Biochemist: The target is PerR, the peroxide-responsive repressor from Eubacteriales, or possibly one domain of it: MNLVHESAIEQLRQKGYKITPQRQEILKTLEAAPGPQSVEDIHRQIAERYPNMSMDTVYRNIAVLLELGIVSKLNFQDGKNRFEINCAGKHHHHLVCLTCGLSEAVEICPFNTLDQQRIAREKKFEITGHSFEIFGHCAKCREKYKL

The starting design is a 71-residue minibinder: GREIDIIIRLPMSLEEFAEFIKLNLGIIPVKEYEDGREWIRYRFRKGDLRYRIYAFENKEGNVIALIRISN

A model of the two together, with the target as the first chain:
């Protein structure tokens, strides 16, 4: 049983969204992915089974999922936005290889060491998210290019 | 290339959003019906940049717009 998928479906229903086959396939693709996916990556993987699903359909679904907080947007230094499904209250940060683009999740969140509520109160600021990525070179690239 | 995706929540109706864009940019959206609701979409260029905008009105009466800028 996939609790992330069930939580996403519940959130969609609570907000009055239909659970369309297209939306389910986008969620399944994001859940199965080894890391964050671009819209192009999502569309390519789905088009083999649903050849009439357009890029626009993927974008519209991403917009809904972002609004609901089911999906997070990540920007790596390669100029492409990527998206990943949020695990119930748990988010991931990534090591990103600048050479090959490999991304690997890490369980460290520096934001958890901050007094978030004090910061929000003192600045009268609603915190809705954060990002933290670590850039470098993976083991393969270090060996291959003597980094 | 490079891509920027921006999500904006605006305290206005979808009709008001379309009027704001028309008045300020002189463009009219493509209207689409998807997911039980009306969507509007814009595709235009400004300089070397390409823009795509997808917008809908949520249940609270706010516009949610996803803006992609690319070159």
């Amino acid at each position: 049983m996939n609790l992330v998928h069930e939580s996403a479906i519940e959130q969609l229903r609570q907000k009055g969204y239909k659970i369309t086959p297209q939306r389910q396939e986008i969620l399944k693709t994001l859940e199965a992915a080894p890391g964050p996916q671009s819209v192009e990556d999502i569309h390519r993987q789905i088009a083999e089974r649903y050849p009439n699903m357009s890029m626009d359909t993927v974008y519209r679904n991403i917009a809904v999922l972002l609004e609901l907080g089911i999906v997070s947007k990540l920007n790596f230094q390669d100029g492409k936005n990527r998206f990943e499904i949020n695990c119930a209250g748990k988010h991931h940060h990534h090591l990103v290889c600048l050479t090959c683009g490999l991304s690997e999740a890490v369980e460290i969140c520096p934001f958890n060491t901050l007094d978030q509520q004090r910061i929000a109160r003192e600045k009268k600021f609603e915190i809705t998210g954060h990002s933290f990525e670590i850039f470098g070179h993976c083991a393969k690239c270090r060996e291959k290019y003597k980094l | 290339g490079r891509e920027i995706d921006i999500i904006i929540r605006l305290p206005m109706s979808l009709e008001e959003f379309a009027e704001f864009i028309k008045l300020n940019l002189g463009i009219i959206p493509v209207k689409e019906y998807e997911d039980g609701r009306e969507w509007i979409r814009y595709r235009f260029r400004k300089g070397d940049l390409r823009y795509r905008i997808y917008a809908f009105e949520n249940k609270e009466g706010n516009v949610i717009a996803l803006i992609r800028i690319s070159n």

Which part of PerR are we looking at?

Structural biologist: The site includes helical residues Gln22 and Arg23, a helical stretch between Asp56 and Glu67, a loop around Tyr17 and Thr20, and strand residues such as Lys73, Asn81 and Phe83. Every structure and binding outcome here is computed rather than measured.

Biochemist: Is E3K, in the binder's first strand, an upgrade?

Structural biologist: No, it is a predicted downgrade. The substitution reverses a charge, but neither the start nor the mutant has a reliable docked position, so contacts cannot explain the loss. We keep Glu3.

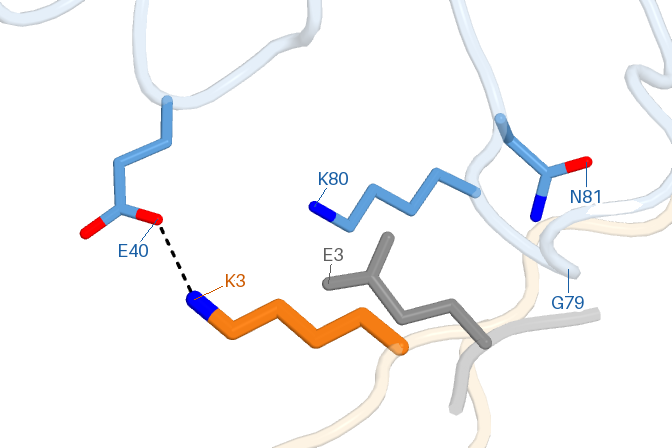
E3K near the target's Glu40, Gly79, Lys80 and Asn81, with the old side chain gray, the new one orange and target residues blue. Only one of the repeated predictions is pictured each time, with dashes for its possible hydrogen bonds; only those that persist from model to model count as bonds in the text.

Biochemist: Can R9K, further along that strand, be regarded as beneficial?

Structural biologist: No, it is predicted to be inconsequential. Lysine keeps the positive charge with a smaller end group. The docking remains uncertain, and Arg9 stays.

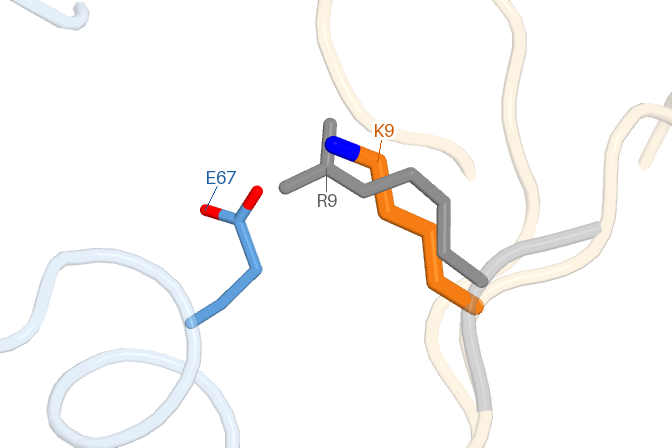
R9K beside the target's Glu67.

Biochemist: Is R9Q bad news for binding?

Structural biologist: Yes, predicted binding suffers. Glutamine is polar but uncharged, and since lysine is tolerated, positive charge may be what matters here. Without a trustworthy pose, that is only an inference. The start remains the best design so far.

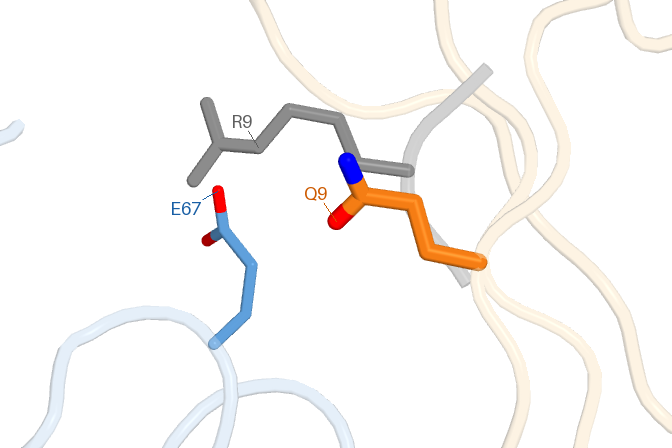
R9Q with the target's Glu67.

Biochemist: What does R37E, in the third strand, do to complex formation?

Structural biologist: Complex formation is predicted to be favoured. The binder now has a credible pose, with Glu37 resting against the target's Tyr17 and forming a salt bridge with its Arg23. An acid plausibly suits that positively charged neighbourhood better than another arginine does. This mutant becomes the best design so far.

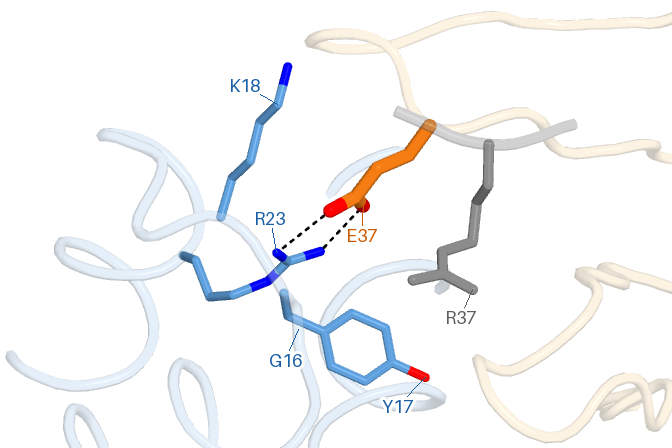
R37E among the target's Gly16, Tyr17, Lys18 and Arg23.

Biochemist: Could E32D, in the second strand, cost the binder some of its grip?

Structural biologist: No, the modelled grip stays about as before. The binder's Glu32 pairs with the target's Arg60 but also lies near the like charge of the target's Asp56. The shorter aspartate keeps the salt bridge and avoids that close approach, with no clear benefit. Either acid seems to serve, and Glu32 stays.

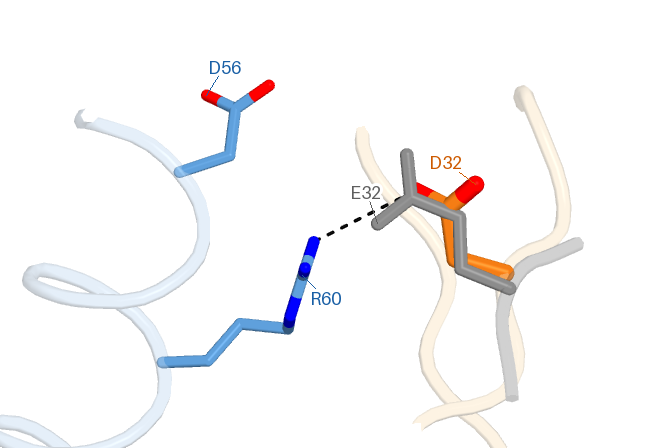
E32D next to the target's Asp56 and Arg60.

Biochemist: Is W39Y, in the third strand, an upgrade?

Structural biologist: No, the prediction is more of a sidegrade. The binder's Trp39 lies against the target's Arg60, Ala63 and Val64. Tyrosine loses Ala63, keeps the rest and hydrogen-bonds to the target's Arg23. The binder's Glu34 also gains hydrogen bonds to the target's Thr20 and Asn61. A smaller aromatic ring apparently covers this patch adequately, but we keep tryptophan.

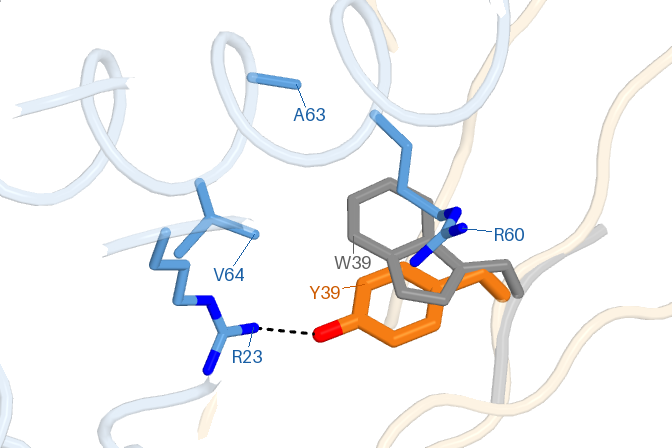
W39Y with the target's Arg23, Arg60, Ala63 and Val64.

Biochemist: Does K59E, in a binder loop, help engage the target?

Structural biologist: No, it is expected to make little difference. The binder's Lys59 leans on the target's Gly16 and Tyr17, whereas glutamate leans on its Lys15. Reversing the charge changes so little that this position seems to have no strong charge preference. Lys59 stays.

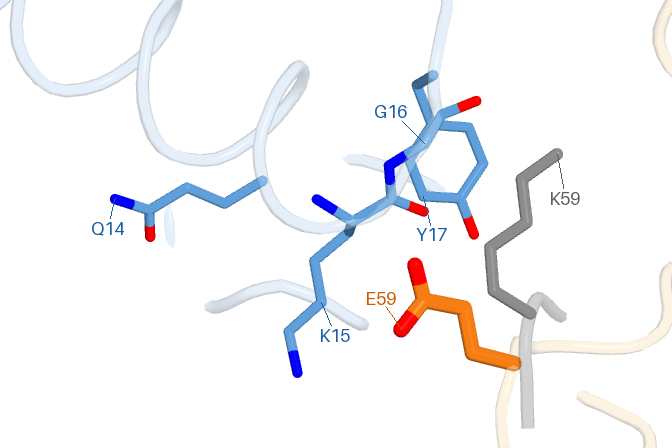
K59E alongside the target's Gln14, Lys15, Gly16 and Tyr17.

Biochemist: Back in the first strand, is E3A bad news?

Structural biologist: No, the predicted news is neutral. The binder's Glu3 sits near the target's Glu40, a like charge, and makes a backbone-to-backbone hydrogen bond with the target's Gly79. Alanine removes the acid and uses its backbone to bond with the target's Asn81 instead. The glutamate side chain looks dispensable, though with nothing gained it stays.

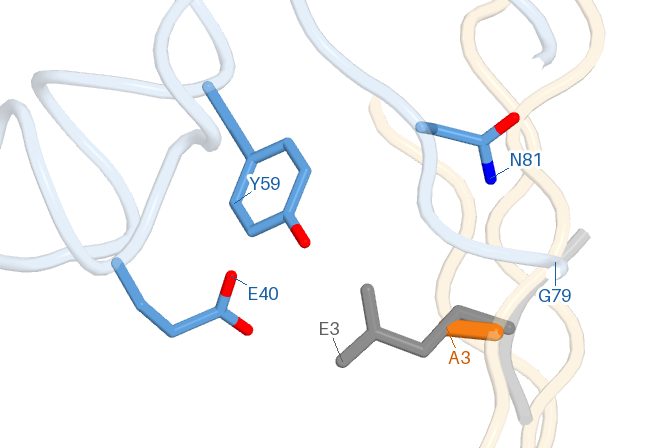
E3A near the target's Glu40, Tyr59, Gly79 and Asn81.

Biochemist: How should G1Q, at the binder's N-terminus, affect complex formation?

Structural biologist: It is predicted to leave it essentially unaffected. Glycine only grazes the target's Gly79, and glutamine only grazes its Asp78 and Gly79. The added side chain probably has too little to hold on to, so we keep Gly1.

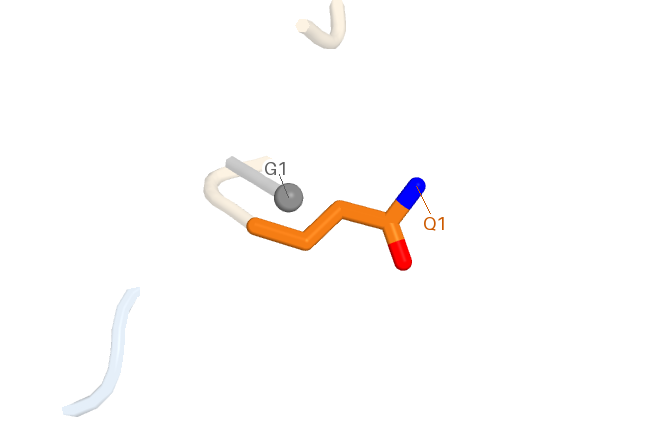
G1Q, with no target residue close enough to be drawn.

Biochemist: Could K59T loosen the grip?

Structural biologist: No, the computed grip holds about steady. Like lysine, threonine contacts the target's Gly16 and Tyr17. It also touches the target's Lys15 and hydrogen-bonds to its backbone, while the binder's Glu60 gains a salt bridge with that lysine. Exposed polar contacts compete with water, which may be why these add so little. The R37E mutant is still the best design so far.

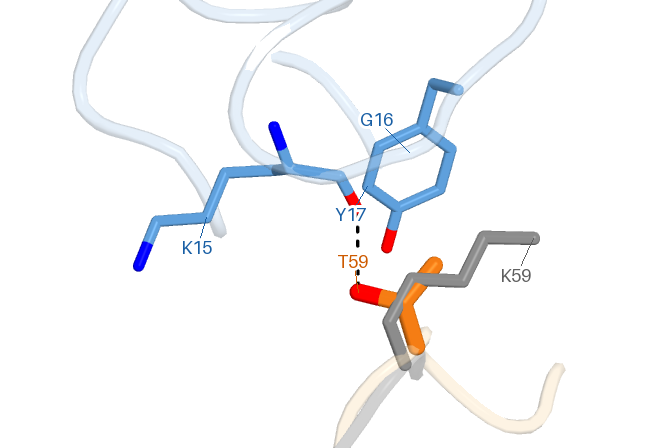
K59T against the target's Lys15, Gly16 and Tyr17.

Biochemist: Is E38N, in the third strand, an upgrade?

Structural biologist: Yes, a large predicted upgrade. Yet neither glutamate nor asparagine makes a lasting contact with the target from this position. The changes are in neighbouring binder residues. Glu34 now packs and hydrogen-bonds with the target's Thr57, and Asp35 gains a hydrogen bond to the target's Thr20 while losing its backbone bond to the target's Lys18. Glu37 gives up its salt bridge with the target's Arg23.

Removing a charge from this acidic stretch may let it settle differently, but the contacts do not fully explain a gain this size. We carry E38N forward with R37E.

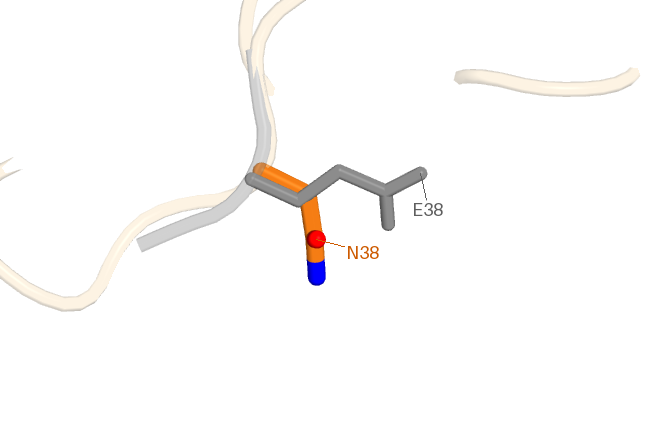
E38N, where no target residue lies near enough to be shown.

Biochemist: Can D5I, in the first strand, be regarded as beneficial?

Structural biologist: Yes, it is predicted to be beneficial. The binder's Asp5 hydrogen-bonds to the target's Asn81 and, through its backbone, to the target's Lys73. Isoleucine gives up those bonds and nestles against Lys73, Asn81 and Phe83. Elsewhere, the binder's Glu3 gains a hydrogen bond to the target's Tyr59 and its Ile7 meets the target's Ala63, although its Leu66 leaves Tyr59.

An aromatic ring and the aliphatic stem of a lysine probably suit a hydrophobic partner better than an acid, and isoleucine is also well suited to strands. R37E/E38N/D5I is now the best design so far.

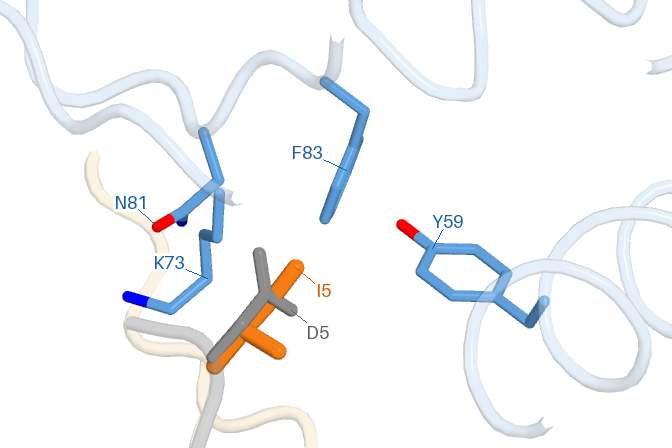
D5I with the target's Tyr59, Lys73, Asn81 and Phe83.

Biochemist: Is G1Y bad news for binding?

Structural biologist: No, it is computed to be neutral. Glycine brushes the target's Gly79, while tyrosine finds no stable partner. The binder's Glu3 trades its hydrogen bond with the target's Tyr59 for one to the backbone of Asn81, and the binder's Glu32 moves away from the target's Asp56. As with glutamine, the terminus seems too peripheral to matter. Gly1 stays.

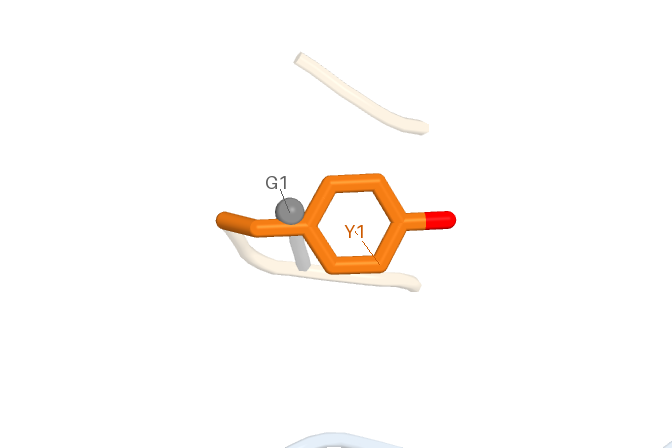
G1Y, with no target residue within drawing range.

Biochemist: What is the outlook for the complex with F56M, in the fourth strand?

Structural biologist: Complex formation is predicted to be about unchanged. The binder's Phe56 covers the target's Tyr17, Ala63 and Val64, while methionine keeps only Tyr17. However, the binder's Ile64 picks up the target's Val64, and its Leu66 regains the target's Tyr59. Its Glu60 also moves away from the like charge of the target's Glu67. Those shifts may compensate for the missing ring. We keep Phe56.

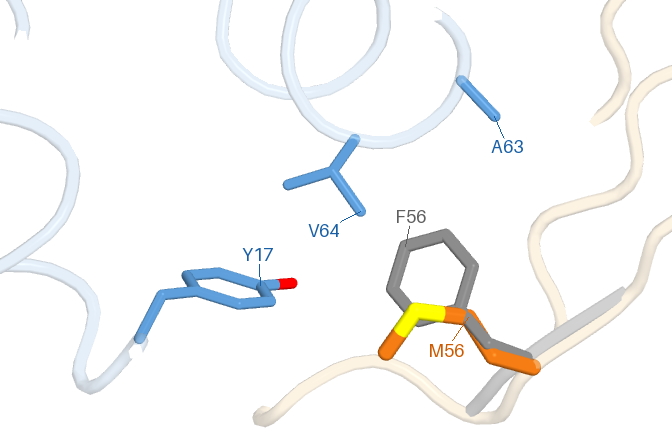
F56M facing the target's Tyr17, Ala63 and Val64.

Biochemist: Could E3Y cost the binder some grip?

Structural biologist: No, the expected grip is much the same. The binder's Glu3 hydrogen-bonds to the target's Tyr59, and its backbone bonds to the target's Gly79 and Asn81. Tyrosine keeps only the Asn81 bond, but lies against that residue and the target's Glu40, hydrogen-bonding to the latter. The binder's Leu66 gains the target's Tyr59 as its Ile7 loses the target's Ala63. It looks like an even trade, and Glu3 stays.

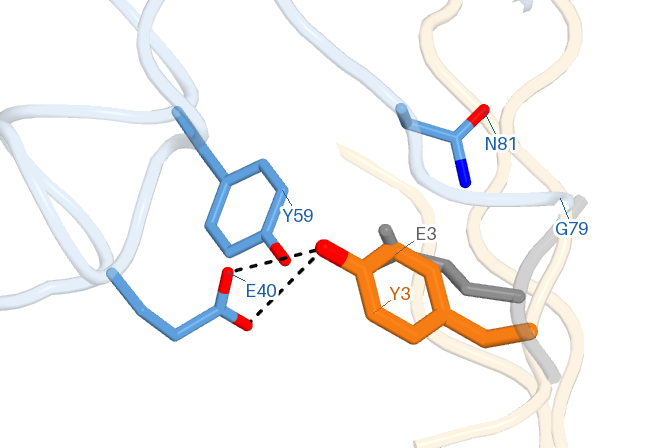
E3Y among the target's Glu40, Tyr59, Gly79 and Asn81.

Biochemist: Is W39I an upgrade?

Structural biologist: No, it is a large predicted downgrade. The binder's Trp39 spans the target's Arg60 and Val64, but isoleucine reaches only Arg60. The binder's Ile7 also loses the target's Ala63, and its Glu34 no longer packs against the target's Thr57. The binder's Glu37 regains its salt bridge with the target's Arg23, and its Glu32 moves away from the target's Asp56, but neither rescues the mutant.

Since tyrosine is tolerated, albeit in an earlier design, I infer that this position needs a broad aromatic ring and that hydrophobicity alone is not enough. Trp39 stays.

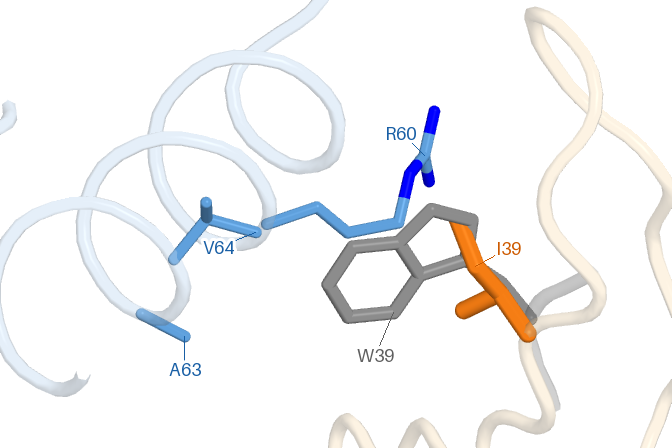
W39I opposite the target's Arg60, Ala63 and Val64.

Biochemist: Which design comes out best overall?

Structural biologist: D5I/R37E/E38N, which has a confidently modelled interface and is predicted to bind far better than the start: GREIIIIIRLPMSLEEFAEFIKLNLGIIPVKEYEDGENWIRYRFRKGDLRYRIYAFENKEGNVIALIRISN

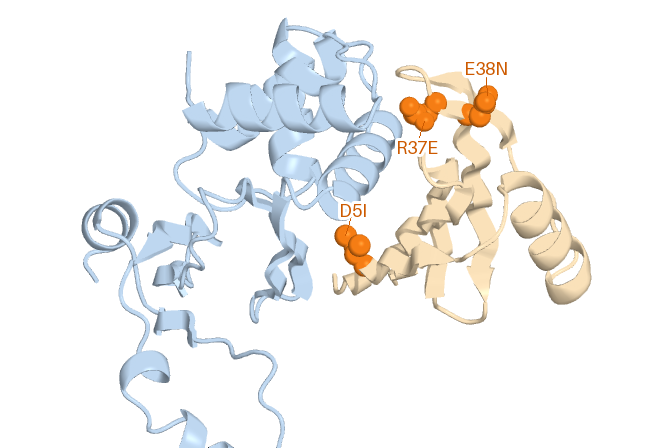
The whole final complex, with the target pale blue, the binder pale orange and the side chains that differ from the start as orange spheres.

Biochemist: So what does this target want from a binder?

Structural biologist: The predictions favour a hydrophobic sheet face laid over the target's helix from Tyr59 to Leu66. The binder's Trp39, Tyr54, Phe56, Ile7 and Leu66 supply it, and Ile5 extends it towards the target's Phe83. Position 39 appears to need an aromatic ring, position 5 prefers isoleucine to aspartate, and position 56 tolerates methionine.

Complementary polar groups surround that face. The binder's Glu32 and Glu34 pair with the target's Arg60, its Arg41 with the target's Asp56, and its Arg9 with the target's Glu67, which fits the apparent preference for positive charge at position 9. The binder's Asp35 hydrogen-bonds to the target's Thr20, Gln22 and Asn61. Several of these binder positions are never varied, so their roles rest on the modelled structure alone.

The predictions also favour glutamate at binder position 37 and asparagine at 38, even though the Arg23 salt bridge does not last and Asn38 has no steady target contact. Binder positions 1 and 59 offer little with the residues tried, as do alanine and tyrosine at 3. They argue against lysine at 3 and glutamine at 9, both judged without a reliable pose, and most strongly against replacing the ring at 39 with isoleucine.